Researcher: The target is the epoxyqueuosine reductase QueH from Desulfovibrionaceae: MTRRILLHLCCGPCAIAPLLRLTEAGWSVVGLFANDNIQPAAEWLRRRDGAAQVAQRLGIALHSDAYDPLPHMRRSLADPAGRCRPCWAERLNRSAAKARELGCDAFTSSLLYSKYQDHAAITALGEAAAASHGVAFHYADYRVHWDEGIALSRAWDIYRQPYCGCILSELDRYAKKLRRPPDVGKAQEASGGRGFAPDPTGGMIPPDPSLGKVV

The starting design is a 70-residue minibinder: QKKLSEETIDAVVDVIYYYYYYYDDDDDDNFIERFFIYINDDGSEVEIYIYDKDGDVETITIKGGKVYYQ

Backbone model:
Amino acid sequence: MTRRILLHLCCGPCAIAPLLRLTEAGWSVVGLFANDNIQPAAEWLRRRDGAAQVAQRLGIALHSDAYDPLPHMRRSLADPAGRCRPCWAERLNRSAAKARELGCDAFTSSLLYSKYQDHAAITALGEAAAASHGVAFHYADYRVHWDEGIALSRAWDIYRQPYCGCILSELDRYAKKLRRPPDVGKAQEASGGRGFAPDPTGGMIPPDPSLGKVV
Amino acid sequence: QKKLSEETIDAVVDVIYYYYYYYDDDDDDNFIERFFIYINDDGSEVEIYIYDKDGDVETITIKGGKVYYQ
Repeated sequence: MTRRILLHLCCGPCAIAPLLRLTEAGWSVVGLFANDNIQPAAEWLRRRDGAAQVAQRLGIALHSDAYDPLPHMRRSLADPAGRCRPCWAERLNRSAAKARELGCDAFTSSLLYSKYQDHAAITALGEAAAASHGVAFHYADYRVHWDEGIALSRAWDIYRQPYCGCILSELDRYAKKLRRPPDVGKAQEASGGRGFAPDPTGGMIPPDPSLGKVV
Repeated sequence: QKKLSEETIDAVVDVIYYYYYYYDDDDDDNFIERFFIYINDDGSEVEIYIYDKDGDVETITIKGGKVYYQ
């Protein structure tokens, strides 16, 4: 009997390596795109479309929850420094709930692919979500496949995002030096000229002096 | 980092709601392409930069619970 697992996709590129590993392990995978942290709606649509491209190429069904950014926005504004743990918790809890609803044997997340996010915290929050919803959390360390995921996302021309997606930006620490971020949207749309690829999970990326630090 | 007042949070959310729901009733030209929110060090001022698909930018400042456009 084939085990079913729900994979939460934070983006297209971040899901490639987890999907390949789960398929190799004999799982029947169903995907979920549920990422209310992504702002604005245009970026959410771009990341959803990228996730859909990966799902289609690898032959899995993809569920997409309605986009409701307000709760994340309010929490992030109330505690900007501490916003990431509630963000991870919300997405992992929604994944566990969806996995239970669909009758999956387990759930996991492409958040486990990120080299830049707090892997131990994400793991602990996944286990807590599993306990709360009565569905198993499947842990694997997908960070070891980082280079493969990047290479395939480029070969498949999957949208790769330049920042974590969160509405807050640490650019306010650089606003006085920059006076405004006039090049952030246009430069990122017109160029990919840096030699460093963004974190495909939507996590924090290394600072770019022209863009400031992404929160 | 300074925590924002509930009044300021409500103002920021109201501004974003306005641009999501009152400006874009099926007109792709009014669709928010990007935005950024910057908070000064003491939380007394929030700046919101809203870009459309043509790269035009609108700046909103929230200070003392009041909203200032441009």

How does it sit?

Modeller: All structures and outcomes here are computed predictions, unconfirmed by experiment. The binder's first helix and preceding loop lay Leu4, Ile9, Val12, Val13, Ile16 and Tyr17 across target Leu70, Met73, Arg74, Leu77 and Ala78. Binder Tyr20 hydrogen-bonds to the backbone of target Ala41. In the binder's first strand, Phe35 and Ile37 meet target Ile167, and Phe36 meets target Leu171. Salt bridges join binder Asp10 to target Arg74 and binder Glu33 to target Arg46.

Researcher: With this as the template, what happens to a candidate carrying I9P+F36V?

Modeller: The modelled interaction gets much weaker, with no reliable placement. Binder Ile9 rests on target Arg74, Leu77 and Ala78, and proline may distort its helix. Valine also offers target Leu171 less surface than phenylalanine. Either could be responsible.

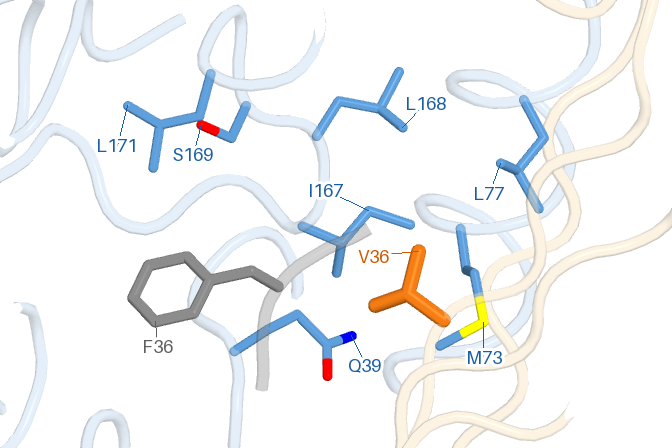
F36V near target Ile167 and Leu171, with the old side chain gray, the new one orange and target residues blue. Throughout, dashed lines are the polar contacts of just the one model drawn; only those that persist from model to model count as bonds in the text.

Researcher: What about L4V+Y17V?

Modeller: Predicted binding is about the same, so the template stays. Binder Val4 only grazes target Leu77, but Val17 still covers target Leu70, suggesting that contact needs no aromatic ring.

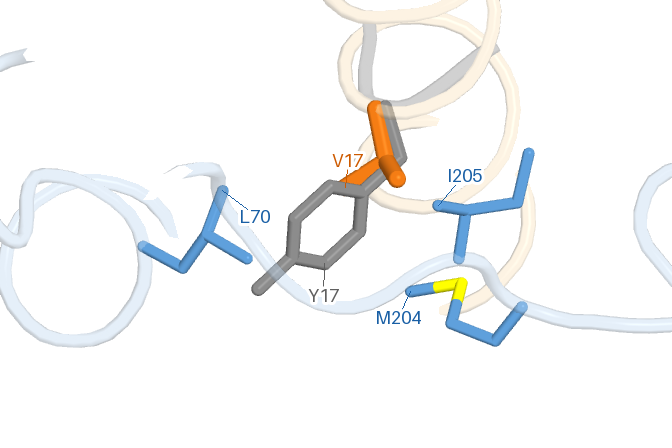
Y17V beside target Leu70.

Researcher: And K3L+I16V+R34K?

Modeller: The modelled interaction hardly changes. Binder Val16 keeps target Met73 and adds Leu70, so a smaller branched side chain seems to fit. The binder's Leu3 finds no lasting partner, and its Lys34 skims target Pro40 as arginine does.

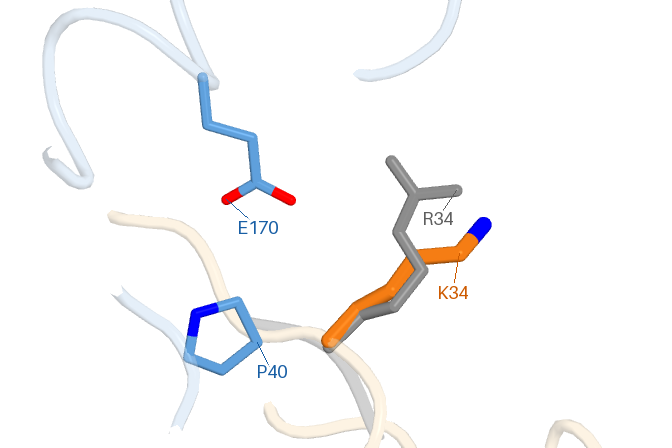
R34K near target Pro40 and Glu170.

Researcher: How does V13Y+R34H+F36K fare?

Modeller: It is a far poorer predicted binder, without a dependable pose. Binder Val13 nestles among target Leu70, Met73 and Arg74, where tyrosine may be too bulky. Lys36 also brings charge to the binder's hydrophobic contact with target Leu171. The mutations' effects can't be separated.

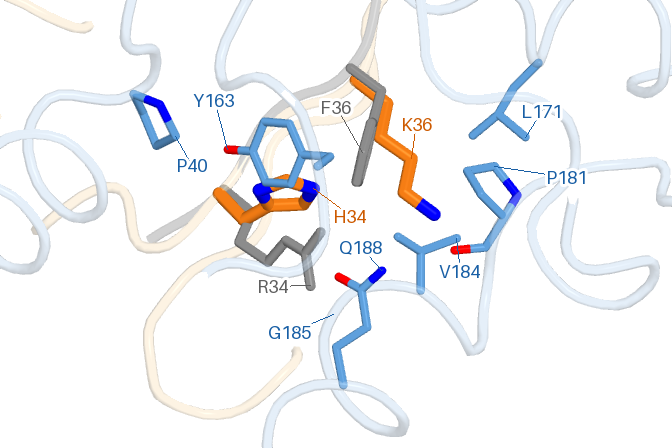
R34H and F36K near target Pro40, Tyr163 and Leu171.

Researcher: What does F31E+E33N+F35L do?

Modeller: Expected binding stays about level. Binder position 31 releases target Ala42, Asn33 swaps the salt bridge to target Arg46 for a hydrogen bond, and Leu35 keeps only target Ile167. The contacts don't explain why these losses cost so little.

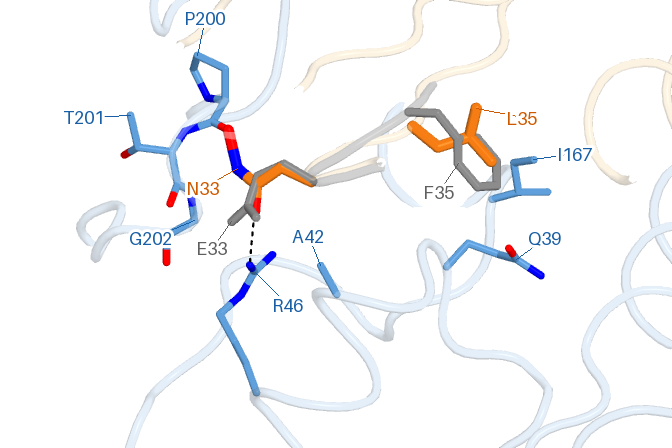
F35L and E33N near target Gln39, Arg46 and Ile167.

Researcher: And D10L+F31H+E33Y?

Modeller: This candidate is expected to be a much weaker binder, and it has no trustworthy pose. It removes the acids pairing with target Arg74 and Arg46. Since asparagine is tolerated at binder position 33, I suspect the loss of Asp10 or the bulk of Tyr33.

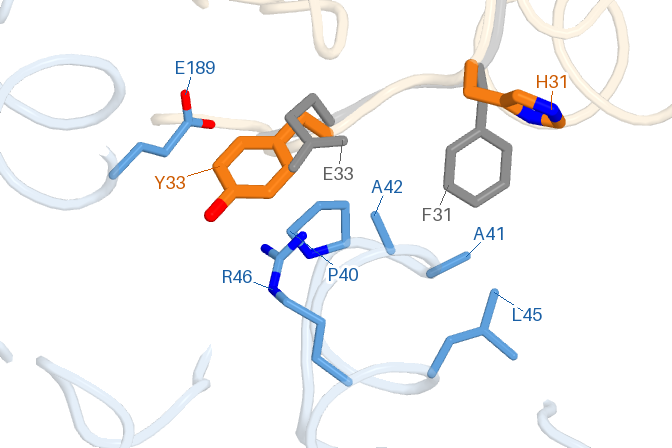
E33Y and F31H near target Ala42 and Arg46.

Researcher: What about F31L+D41N?

Modeller: The modelled interaction is essentially unchanged. Binder Leu31 lets go of target Ala42, again suggesting that contact is dispensable. Binder position 41 has no stable contact before or after.

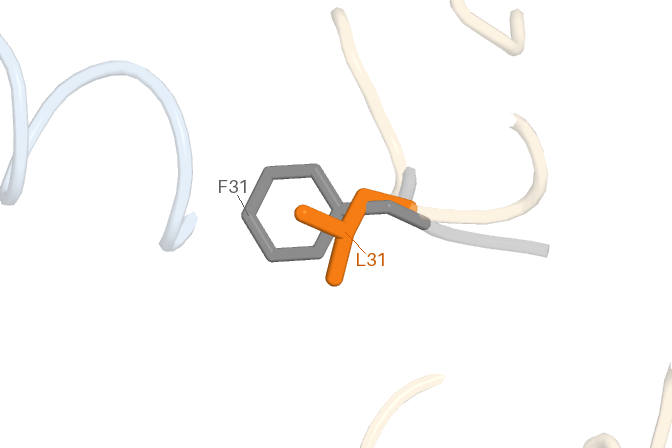
F31L, with no target residue near enough to draw.

Researcher: What comes of Y17D+E58D?

Modeller: It is a better predicted binder and becomes the template. Binder Asp17 still lies against target Leu70, while position 58 stays off the interface. The pose shifts, bringing binder Tyr38 against target Arg179. That may help, though the contacts give no clear reason to prefer aspartate.

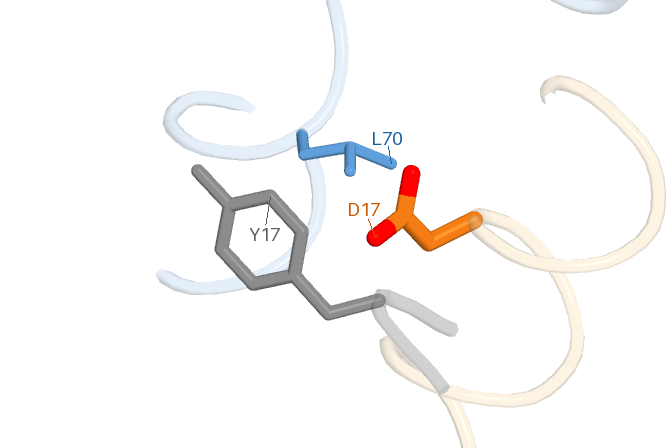
Y17D beside target Leu70.

Researcher: On that template, what about D58K+T59W?

Modeller: Predicted binding barely moves. Both sit in the binder's third strand, where Lys58 has no regular partner and Trp59 just brushes target Pro182. Binder Ile16 gains target Leu70, while binder Tyr38 loses target Arg179.

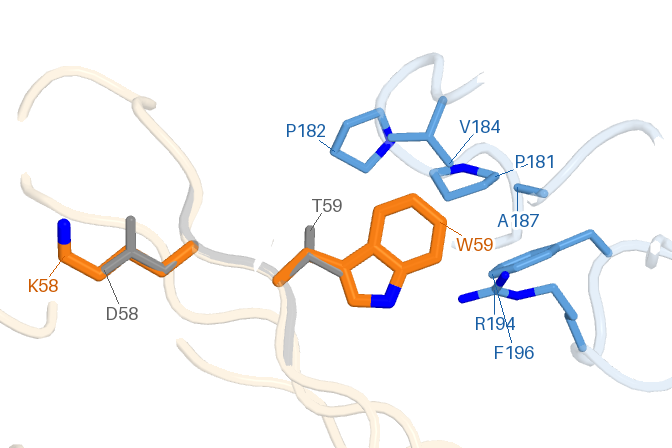
T59W and D58K near target Pro181 and Pro182.

Researcher: And I32V+R34K?

Modeller: It is expected to bind about as well as the template. Binder Val32 touches target Pro40 more lightly. Lys34 gives up the binder's salt bridge to target Glu43 but also its closeness to positively charged target Arg46, changes that may cancel.

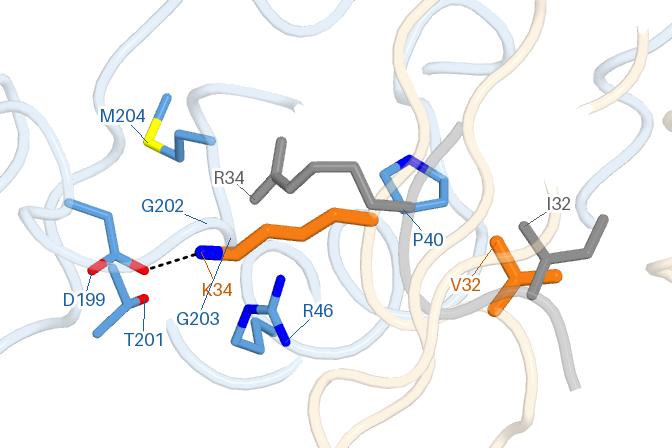
R34K and I32V near target Pro40 and Arg46.

Researcher: How about D10Y+I37K+D58N?

Modeller: The modelled interaction gets far weaker, leaving no credible placement. Tyr10 cannot form the binder's salt bridge with target Arg74, and Lys37 puts charge where isoleucine meets hydrophobic target Ile167. Both are plausible causes, while binder position 58 lies away from the target.

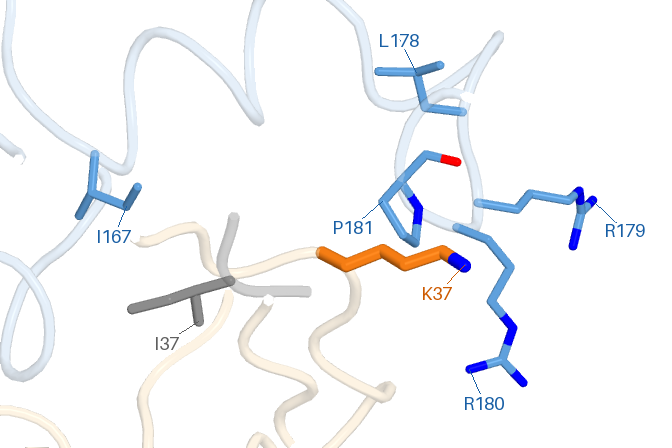
I37K near target Ile167 and Leu178.

Researcher: What does Y21T+N30L+F35W give?

Modeller: This candidate is expected to be a stronger binder and takes over as template. Binder Trp35 keeps phenylalanine's contacts with target Gln39, Pro40, Met73 and Ile167, and adds a hydrogen bond to Gln39, for which its ring NH is suited. Binder positions 21 and 30 make no lasting contact, so tryptophan is the likeliest contributor, though it isn't tested alone.

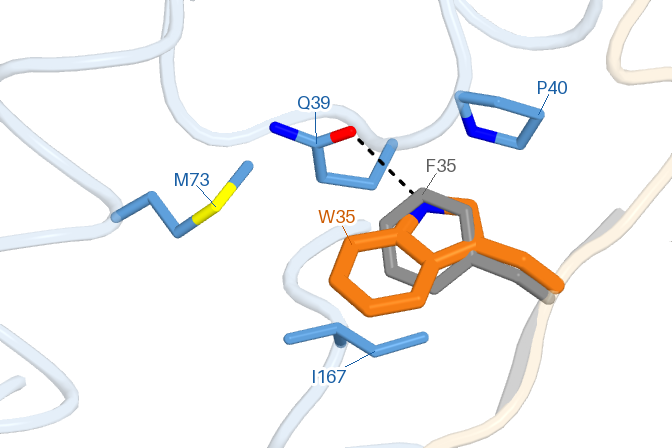
F35W among target Gln39, Pro40, Met73 and Ile167.

Researcher: And I16L+R34Q?

Modeller: It is a much poorer predicted binder. Binder Leu16 still meets target Met73, but Gln34 reduces this template's salt bridge with target Glu170 to a hydrogen bond. As the pose shifts, binder Val13 loses target Met73, and binder Tyr20 loses its hydrogen bonds to target Gln39 and Ala41. The cost may therefore spread beyond the mutated sites.

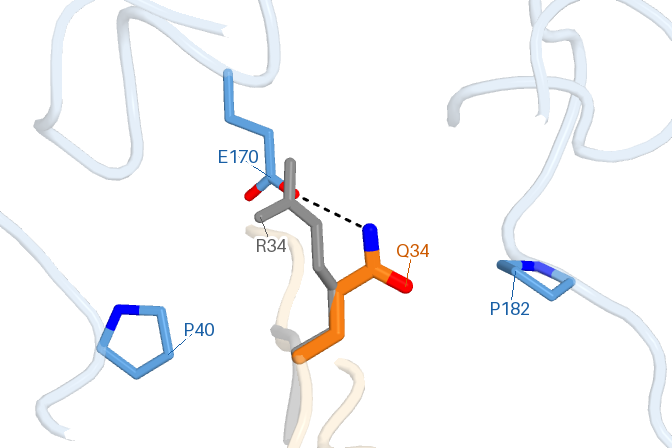
R34Q near target Pro40 and Glu170.

Researcher: What about V13N+I32A?

Modeller: The modelled interaction gets much weaker, and no pose is convincing. Asparagine at binder position 13 brings a polar amide to the largely hydrophobic patch around target Leu70 and Met73. Alanine at binder position 32 offers target Pro40 less surface. Either could hurt.

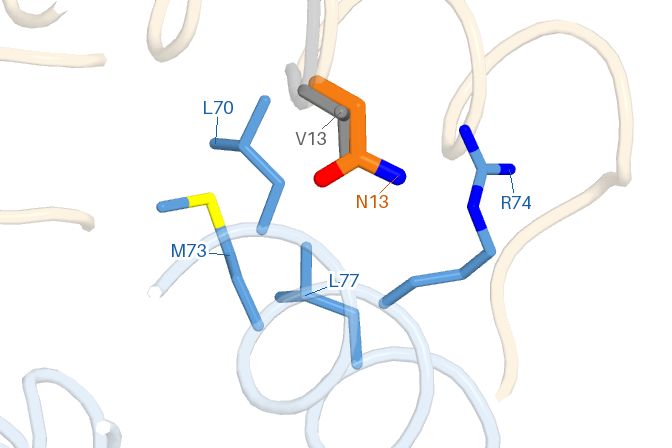
V13N among target Leu70, Met73, Arg74 and Leu77.

Researcher: How does Y20N+D26P+I32V do?

Modeller: The modelled interaction gets stronger, making this the template. Binder Asn20 keeps tyrosine's hydrogen bonds to target Gln39 and the Ala41 backbone, and trades target Pro69 for Pro40. The binder's Val32 stays on target Pro40, and its Pro26 has no stable contact. Binder Tyr23 now reaches target Ala41 and Leu45, and the binder's Glu33 backbone bonds to target Arg46, although binder Trp35 leaves target Met73. The smaller asparagine may allow a closer fit, but the credit can't be divided.

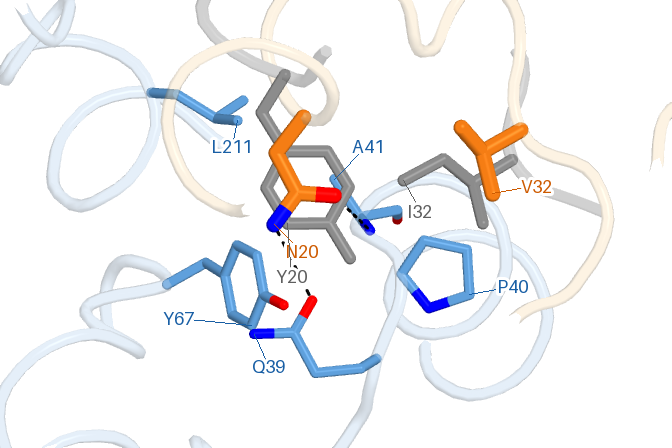
Y20N and I32V near target Gln39, Pro40 and Ala41.

Researcher: What about I16L+D24Y+R34Q?

Modeller: Expect a weaker binder. Binder Leu16 retains target Met73 and Ile167, Tyr24 finds no partner, and Gln34 moves from target Tyr174 to Pro40 and Tyr163. Along the binder's helix, Ile9 loses target Arg74, Val13 loses target Leu70, and Asn20 loses its bond to target Gln39. Again, pairing I16L with R34Q seems to unsettle the helix contacts.

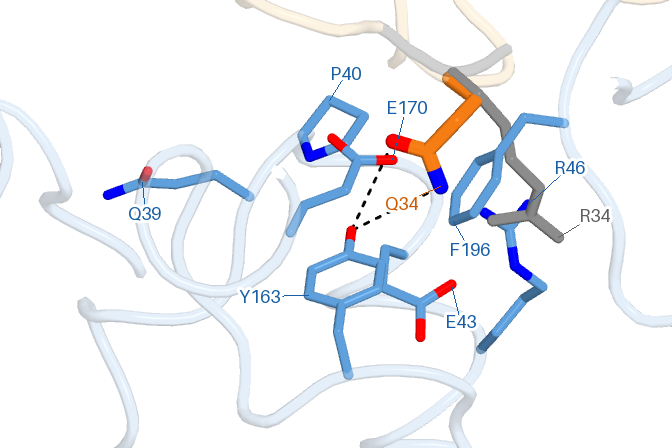
R34Q near target Pro40, Arg46 and Tyr163.

Researcher: And D28S+F31A+W35F?

Modeller: It is a poorer predicted binder, in a different pose. Binder Phe35 keeps target Pro40 and Ile167 but loses Gln39. Binder Ala31 releases target Ala42, and position 28 remains free. Since losing the Ala42 contact is tolerated in earlier candidates, the missing tryptophan is the likelier cause.

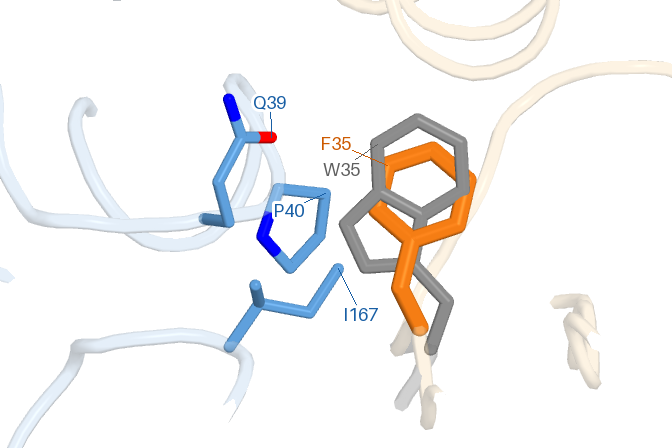
W35F near target Gln39, Pro40 and Ile167.

Researcher: What does Y38G+I39T+Y69H do?

Modeller: The modelled interaction gets weaker. Glycine removes binder Tyr38's contact with target Leu171 and may loosen the strand. Binder positions 39 and 69 lose only faint contacts, and binder Ile16 slips off target Met73.

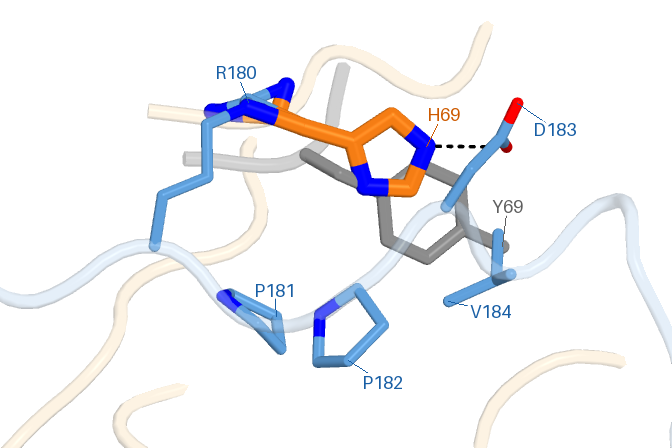
Y69H near target Arg180, Pro181 and Pro182.

Researcher: Which design is best overall?

Modeller: The template carrying Y17D+Y20N+Y21T+D26P+N30L+I32V+F35W+E58D. It is a far better predicted binder than the start, with a confidently modelled interface: QKKLSEETIDAVVDVIDYYNTYYDDPDDDLFVERWFIYINDDGSEVEIYIYDKDGDVDTITIKGGKVYYQ

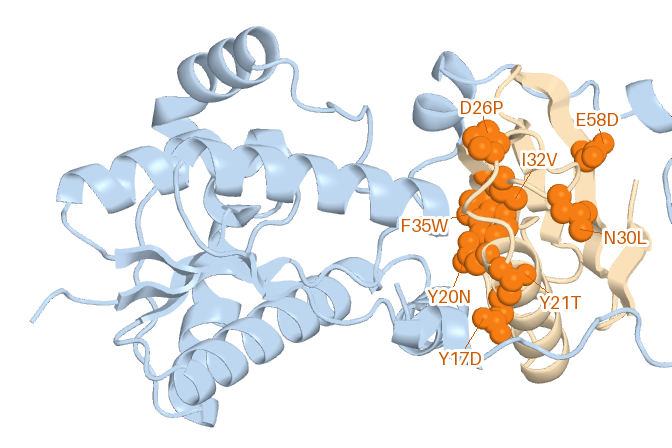
The final complex, with the target pale blue, the binder pale orange and side chains differing from the start as orange spheres.

Researcher: What does this target want from a binder?

Modeller: The predictions favor hydrophobic binder residues at 9, 12, 13 and 16 against the target helix from Leu70 to Ala78, with compact Val13 and an acidic Asp10 facing target Arg74. Around target Gln39, Pro40 and Ala41, they favor binder Asn20 for hydrogen bonding and Trp35 for broad packing, with Tyr23 alongside. Hydrophobic side chains at binder positions 36 to 38 suit target Ile167, Leu168 and Leu171, and binder position 33 suits a polar partner for target Arg46. Binder positions 17, 31 and 58 accept varied side chains.

They disfavor proline at binder position 9, bulk or polarity at 13, losing the acid at 10, lysine at 36 or 37, glycine at 38, and I16L paired with R34Q. Because every candidate combines mutations, each of these preferences is an inference.